A binder must pay for stripping water from a protein surface, by fitting nonpolar groups together and finding partners for the polar groups it buries. Here a 63-residue minibinder faces that problem on a Maf-like protein from the BOP clade of grasses, at a site that mixes hydrophobic side chains, charges and exposed backbone.

Target sequence: MASSVSKNSSPFKIVLGSSSPARREILADMGYEFTVMSPDIDERAIRREKPEELVKALAEAKAEAIKMKLHGDDSARARPQPTILITSDQVMVSKGMIRERPKSQEEAREFIKGYLGDKAFAVNYVLVTNLSNGASKGGWDIPEIYFHHIPEEFIQNVVIF

Starting binder: RRRFYARLNEEGRLELVDEESGDVVDVEDPFEGIEDALDAIAFRSKLEEFSREYVLDNFFKER

Predicted structure:
């Protein structure tokens, strides 16, 4: 049947507050229609000792930044359906250290070597904000990952590419 | 807590394996790819959870 009843009955408009291609692909794969808006915040200015608090603070800062951008946009206030803003953040934790994304290939290789034969945690926080009423819901997901041994030659060759 | 393994497969490609389900994700970039895959997995999982709860709280109440 070619009917598209579910397509024309979307209950809300979604804004993805992330420049991450992986997060964009997930929303598309889940079948959502959405727009992308970059938060453009200085993530390094936000520091917390606990990784759970750090990713929550980052996701909240991203949401606040985008909320402020949209306050200057009359089209967002004129929409007849709720606007849902999605932000999130992830850091890796290994050997008690928070590992944000590496700045260079050399740093990436050092991080990889530090992961080998050990466990790490991908500490995530995802935040959903209803911009029409200000309500929000956030939560953590912290999968554990074990890194099997990876030969040194593989590390040198793949990361350079 | 969900557990994953990162390992090389027989073709020399890095893969992420979910311990409970056995699902395998081939990764294109060995290190950003692992972090991106974990990000995607957690992002989807939380959004699915929130969508169910959000619908009940905000959209099913309208019925």
């Amino acid at each position: 049947m070619a009917s598209s009843v579910s397509k024309n009955s979307s209950p809300f408009k979604i804004v993805l507050g992330s420049s991450s291609p992986a997060r964009r692909e997930i929303l598309a794969d889940m079948g959502y229609e959405f727009t992308v808006m970059s938060p453009d915040i200085d993530e390094r200015a936000i520091r917390r000792e606990k990784p759970e608090e750090l990713v929550k603070a980052l996701a909240e800062a991203k949401a606040e930044a985008i909320k402020m951008k949209l306050h200057g946009d009359d089209s967002a206030r004129a929409r007849p359906q709720p606007t849902i803003l999605i932000t999130s953040d992830q850091v890796m934790v290994s050997k008690g250290m928070i590992r944000e994304r590496p700045k260079s290939q050399e740093e990436a290789r050092e991080f990889i070597k530090g992961y080998l034969g050990d466990k790490a945690f991908a500490v995530n926080y995802v935040l959903v904000t209803n911009l029409s009423n200000g309500a929000s819901k956030g939560g953590w997901d912290i999968p554990e990952i074990y890194f099997h041994h990876i030969p040194e030659e593989f590390i040198q060759n793949v990361v350079i590419f | 807590r969900r557990r994953f393994y990162a390992r090389l497969n027989e073709e020399g490609r890095l893969e992420l394996v979910d311990e409970e389900s056995g699902d395998v994700v081939d990764v294109e970039d060995p290190f950003e790819g692992i972090e991106d895959a974990l990000d995607a997995i957690a992002f989807r999982s939380k959004l699915e959870e929130f969508s169910r709860e959000y619908v009940l709280d905000n959209f099913f109440k309208e019925r």

All structures and changes in binding described here are computational predictions, untested by experiment. Each mutant is built from and compared with the template, the best design so far. Changes are always in the binder, and the residues they contact belong to the target.

## Mutant 1

Q: D39 forms a salt bridge with target R23, A40 touches I26, and K46 hydrogen-bonds to the W140 backbone. What follows from D to S at position 39, A to L at 40 and K to R at 46?

A: The mutant ranks lower and is dropped. L40 adds contact with A22 and R23, but S39 reduces the salt bridge to a hydrogen bond, and R46 loses W140. The polar losses may outweigh the extra packing.

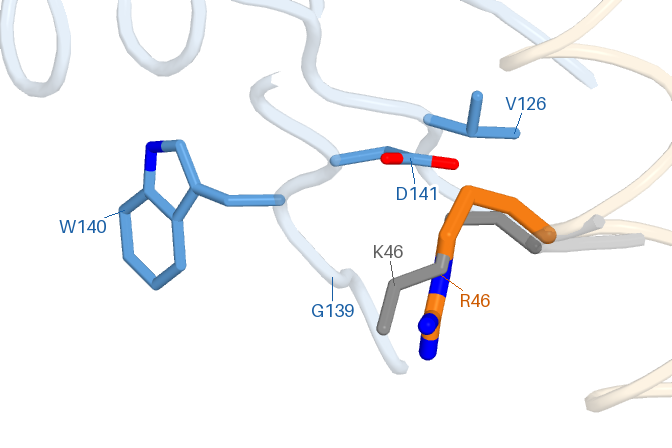
K to R at position 46 near target V126, G139 and W140, with the old side chain gray, the new one orange and target residues blue. In every panel, a dashed line is a polar contact in that particular model; the text follows the consensus of the predictions, so the two can differ.

## Mutant 2

Q: L38 rests on target M92, A122 and I145, L47 lies against L27, M30, I86 and V126, and F59 has no lasting partner. How do L to M at 38, L to I at 47 and F to M at 59 fare?

A: The set is predicted to be neutral, so the template stays. M38 trades M92 for P143, I47 trades L27 and V126 for Y32, and M59 reaches V128 and N130. These hydrophobic exchanges may roughly balance.

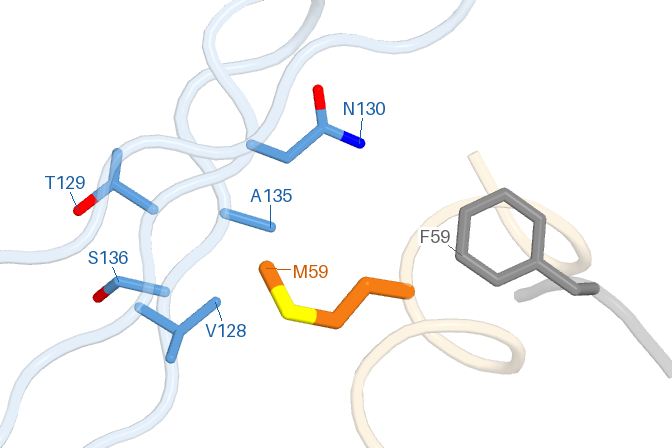
F to M at position 59 beside target V128, N130 and S136, with the old binder overlaid on the new pose.

## Mutant 3

Q: R7 touches target H148, E35 pairs with R101, and L47 covers a hydrophobic patch. What about R to Y at 7, E to Y at 35 and L to V at 47?

A: The ranking barely moves, and nothing is kept. Y7 retains H148. Y35 gives up the salt bridge but spreads over Q90, M92 and E100 to P102, while the shorter V47 loses I86 and V126, possibly cancelling a gain.

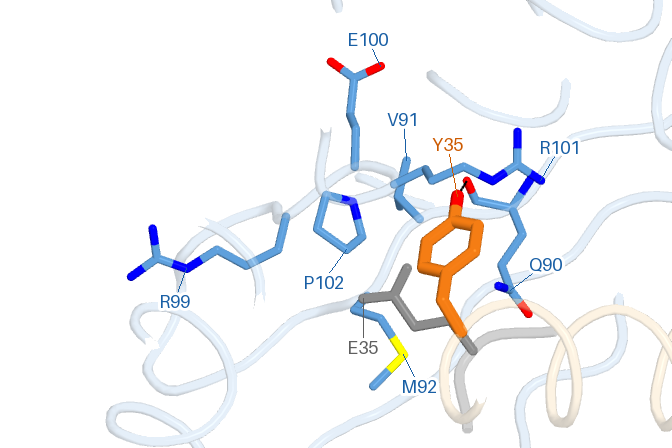
E to Y at position 35 among target Q90, M92 and R101.

## Mutant 4

Q: R2 pairs its backbone with target E144, A42 sits against N124 and D141, and F50 covers V126, V128, K137 and G138. What happens with R to A at 2, A to D at 42 and F to M at 50?

A: This mutant ranks far lower and is discarded. A2 preserves the backbone pairing, but D42 puts a negative charge beside D141, and M50 loses V126 and K137. Charge repulsion is a likely cause, perhaps compounded by thinner packing.

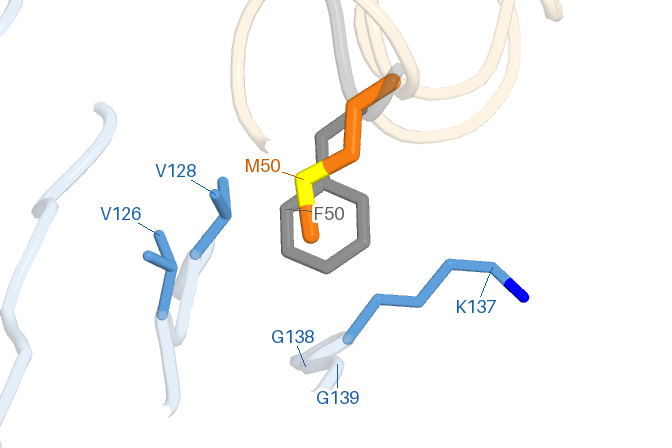
F to M at position 50 over target V126, V128 and G138.

## Mutant 5

Q: A6 lies on target I145 and F147, E32 grazes R101, and E35 touches M92 and pairs with R101. What comes of A to Q at 6, E to D at 32 and E to W at 35?

A: The combination is predicted to be beneficial and becomes the template. Q6 contacts F147 and H148. The large ring of W35 spans Q90 to M92 and R99 to R101, while D32 forms its own salt bridge to R101. Gaining packing while retaining charge pairing may explain the result, though no change is tested alone.

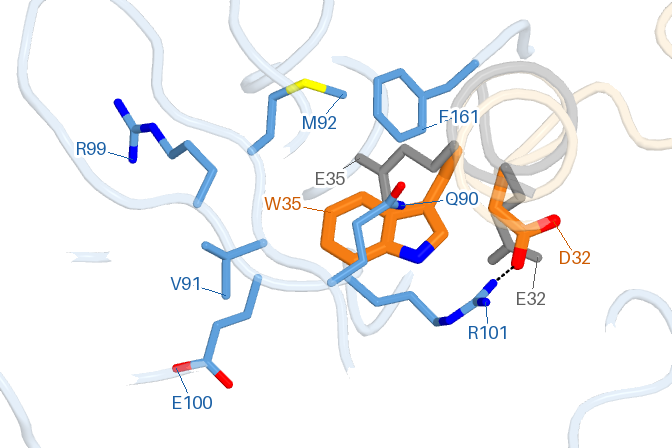
E to W at position 35 and E to D at 32, near target M92, R101 and F161.

## Mutant 6

Q: F4 rests on target P143 and I145, W35 covers the M92 and R101 region, and F43 sits among R23, I26, I86, S88 and V126. How do F to L at 4, W to D at 35 and F to L at 43 compare?

A: They are predicted to destabilize the complex and are rejected. L4 keeps the same partners, but D35 retains only a backbone hydrogen bond to Q90, and L43 gains L27 while losing I86 and S88. Reduced packing at 35 and 43 is the probable cost.

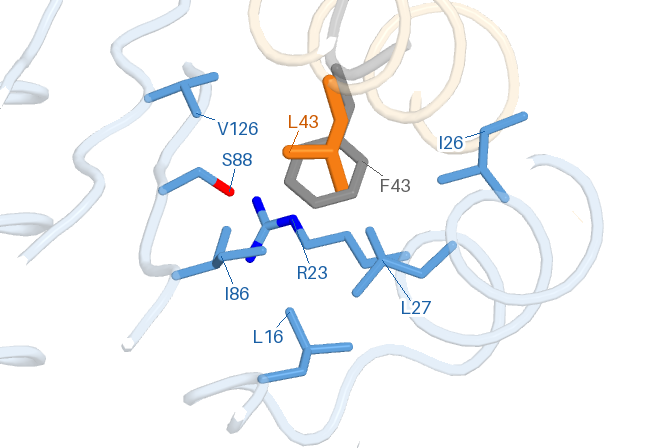
F to L at position 43 among target R23, I26, I86 and V126.

## Mutant 7

Q: R1 contacts target F121, I142 and E144, W35 spans Q90 to M92 and R99 to R101, and F59 now touches I84 and V128. What results from R to V at 1, W to M at 35 and F to K at 59?

A: The mutant ranks level with the template, which stays. V1 and K59 largely leave the surface, and these losses do not explain the tie. M35 still packs against M92 and R101, suggesting that a ring is not essential there.

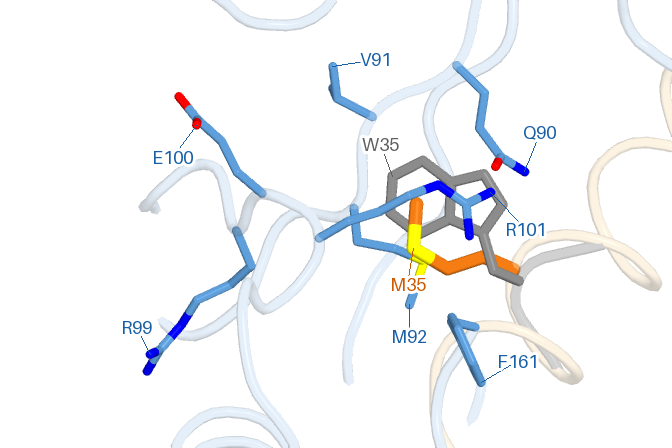
W to M at position 35 beside target M92 and R101.

## Mutant 8

Q: D29 has no regular partner, P30 meets target V159 to F161, and A42 touches N124, D141 and P143. What is the effect of D to Q at 29, P to T at 30 and A to S at 42?

A: This mutant ranks higher and takes over as template. Q29 and T30 only brush the target's C-terminal end, whereas S42 hydrogen-bonds to N124 and D141. A small, uncharged hydroxyl plausibly suits a spot where aspartate meets like charge, although the loop changes may also contribute.

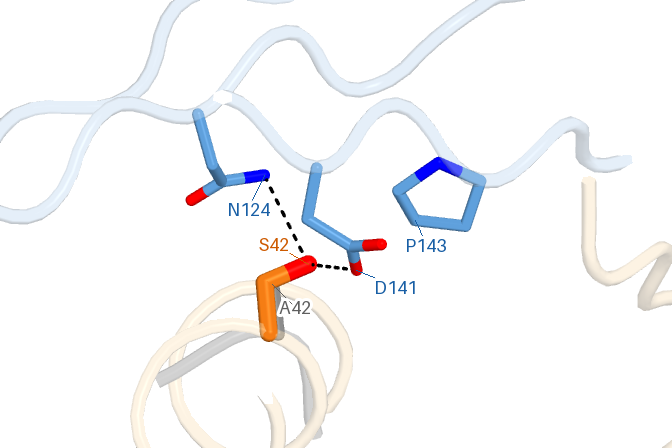
A to S at position 42 beside target N124 and D141.

## Mutant 9

Q: R3 touches target E144, L38 lies against A122 and I145, and E62 skims V5. What follows from R to F at 3, L to E at 38 and E to D at 62?

A: The set is predicted to be strongly deleterious and is dropped. F3 adds Y146, and D62 makes no stable contact. E38 keeps leucine's neighbors, so it probably pays to bury a charge against nonpolar groups, a cost that methionine avoids.

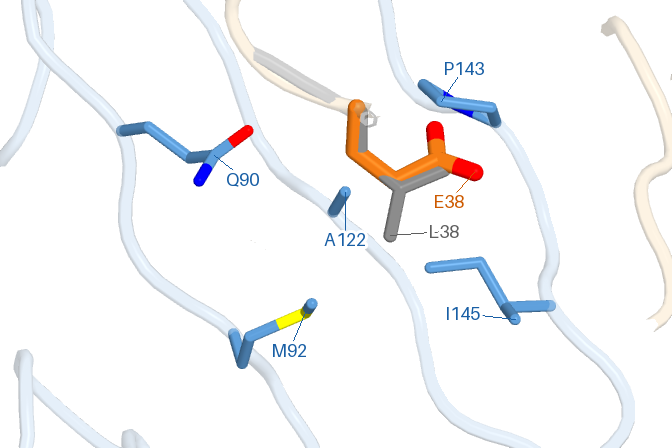
L to E at position 38 against target A122 and I145.

## Mutant 10

Q: Q6 touches target F147 and I150, I34 grazes I145 and F147, and F60 rests on Y32. What about Q to A at 6, I to L at 34 and F to R at 60?

A: No clear change is predicted, and the template stands. L34 packs on F147, and R60 moves to P11 and F12. A6 pairs its backbone with Y146 and H148, which suggests that the main chain matters more here than glutamine does.

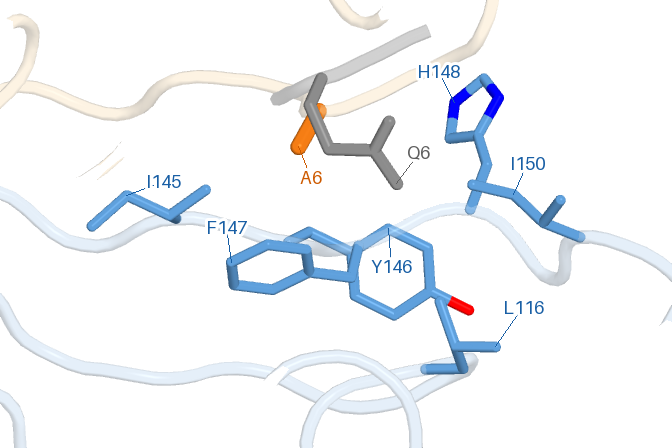
Q to A at position 6 along target Y146, F147 and H148.

## Mutant 11

Q: A40 touches target I26, E49 has no steady partner, and F59 lies on F12 and I84. How do A to S at 40, E to R at 49 and F to L at 59 fare?

A: They are predicted to be neutral and are left behind. S40 keeps I26, and R49 remains unengaged. L59 shifts toward V128, A135 and S136, perhaps because the binder's tail can settle in several comparable ways.

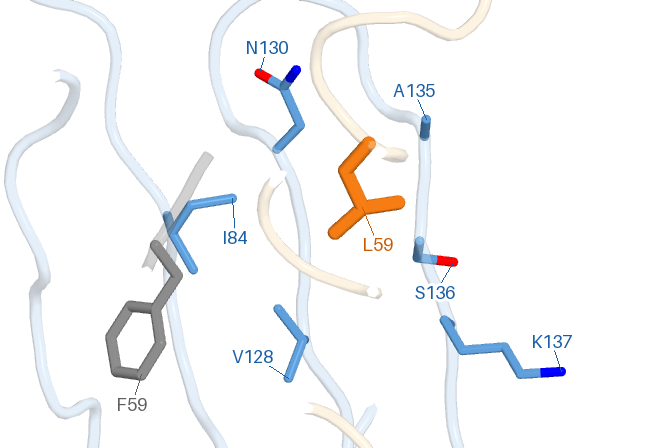
F to L at position 59 near target I84, V128 and S136, with the old binder overlaid on the new pose.

## Mutant 12

Q: E48 skims target M30, F50 covers V126, V128, K137 and G138, and F59 touches F12 and I84. What happens with E to R at 48, F to Y at 50 and F to L at 59?

A: The rank is much the same, so the template remains. R48 stays peripheral, and L59 again shifts toward S136. Y50 adds hydrogen bonds to the V126 and G139 backbone, which may merely replace bonds to water.

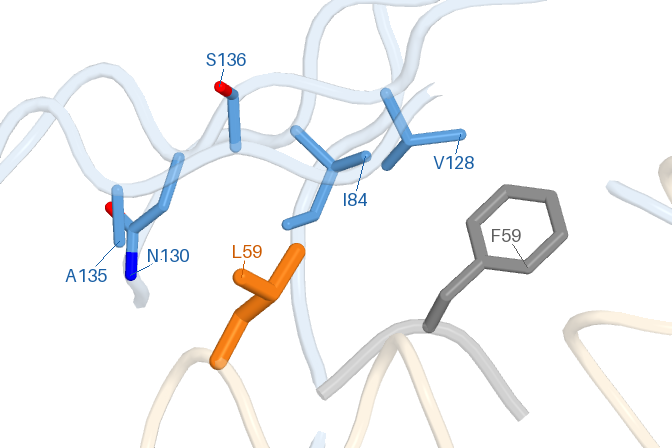
F to L at position 59 near target V128, A135 and S136, with the old binder overlaid on the new pose.

## Mutant 13

Q: F31 contacts target S104, Q105, A108 and F161, while N58 and K61 lightly touch its N-terminal region. What comes of F to E at 31, N to R at 58 and K to R at 61?

A: Predicted stability hardly changes, and none is retained. E31 touches A108 and V159, and neither arginine finds a lasting partner. These loop positions may be exposed enough to accept charge.

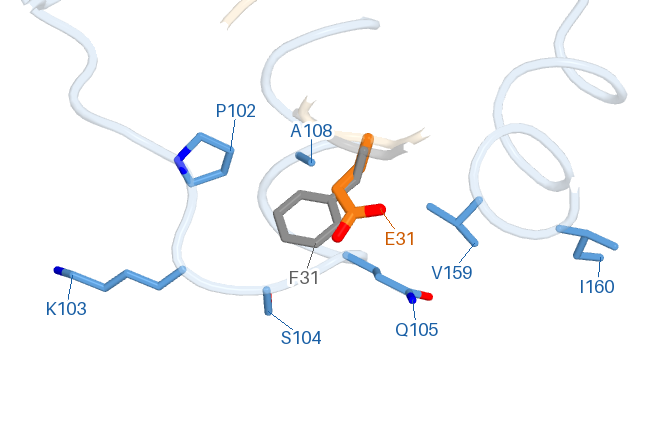
F to E at position 31 near target Q105, A108 and V159.

## Mutant 14

Q: F4 lies on target P143 and I145, D36 pairs with R101, and E48 grazes M30. How do F to W at 4, D to N at 36 and E to D at 48 compare?

A: The mutant ranks alongside the template without replacing it. W4 keeps I145 and the backbone pairing, N36 hydrogen-bonds to R101, and D48 remains marginal. The binder's D32 still pairs with R101, perhaps cushioning the lost charge.

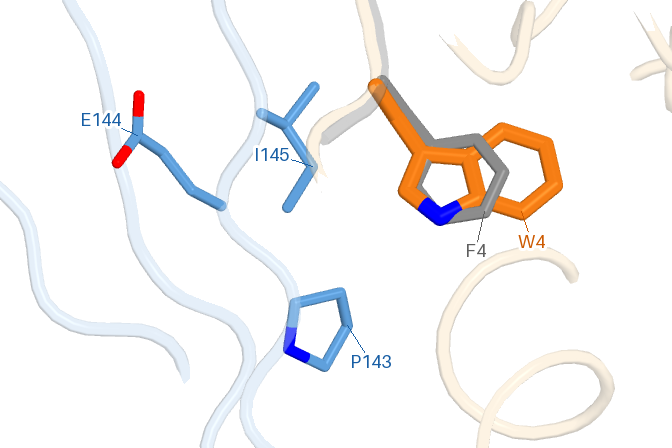
F to W at position 4 beside target P143, E144 and I145.

## Mutant 15

Q: R1 touches target F121 and I142, F4 covers P143 and I145, and F43 contacts R23, I26, I86, S88 and V126. What results from R to K at 1, F to H at 4 and F to R at 43?

A: The changes are predicted to destabilize the complex and are discarded. K1 largely disengages, and H4 keeps only backbone pairing. R43 hydrogen-bonds to S88 but loses I86 and V126 and brings positive charge near R23. Since valine is tolerated at 1, positions 4 and 43 are the likelier causes.

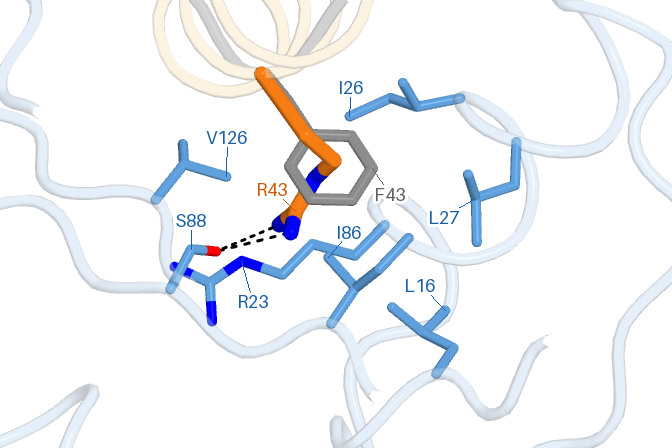
F to R at position 43 near target R23, I26 and S88.

## Mutant 16

Q: F31 meets target S104, Q105 and A108, F50 covers V126, V128, K137 and G138, and R63 brushes V5. What about F to L at 31, F to L at 50 and R to M at 63?

A: The prediction is neutral, leaving the template in place. L31 moves toward I112, V158 and I160, and M63 has no regular contact. L50 keeps all of phenylalanine's partners, so coverage may matter more than aromaticity.

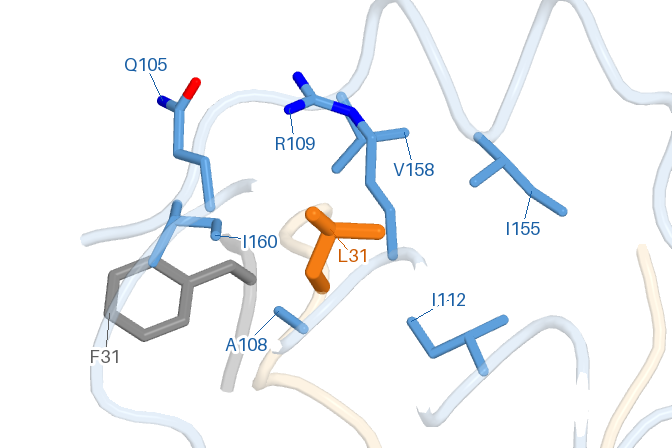
F to L at position 31 among target A108, I112 and I160.

## Mutant 17

Q: L8 touches target F154, R44 contacts I26 and M30 and pairs with D29, and E48 skims M30. What follows from L to I at 8, R to K at 44 and E to K at 48?

A: The mutant ranks about equal and is not adopted. I8 adds I150, K44 loses M30 and the salt bridge, and K48 stays peripheral. Small gains and losses may cancel.

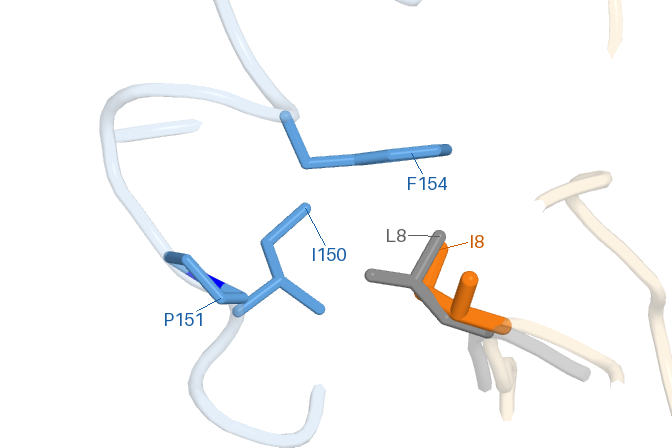
L to I at position 8 beside target I150 and F154.

## What the target wants

The best design is mutant 8, which ranks above the start and has a confidently predicted interface. It carries Q6, D32 and W35 from mutant 5, plus Q29, T30 and S42.

Final binder: RRRFYQRLNEEGRLELVDEESGDVVDVEQTFDGIWDALDAISFRSKLEEFSREYVLDNFFKER

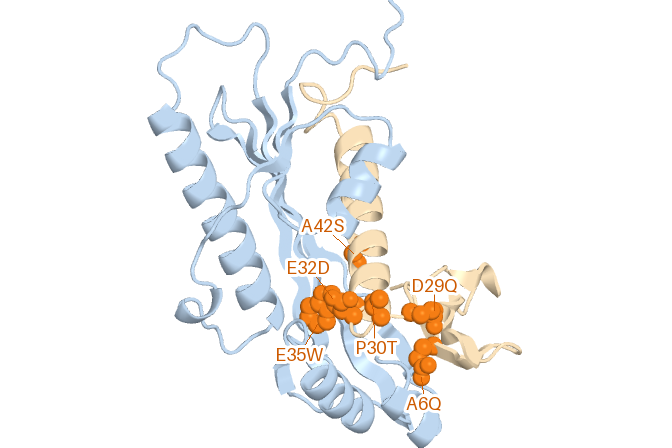
The final complex, with the target pale blue, the binder pale orange and side chains that differ from the start as orange spheres.

The predictions favor a binder strand whose positions 2, 4 and 6 pair with the backbone of target E144 to H148, with a large hydrophobic side chain at 4. Along the binder's helix, they favor tryptophan or methionine at 35 against target M92 and R101, leucine or methionine at 38 against A122 and I145, and phenylalanine at 43 reaching I86 and V126. Position 47 accepts several aliphatic residues, and 50 accepts phenylalanine, tyrosine or leucine.

The favored polar pattern is an acid at binder position 32 for target R101, aspartate at 39 for R23, serine at 42 for N124 and D141, and lysine at 46 for the W140 backbone. Binder positions 31, 48 and the tail appear permissive.

Because the changes come in groups, each assignment is an inference. The predictions argue most strongly against an acid at binder position 38 or 42, and also against aspartate at 35 and a smaller or positively charged side chain at 43.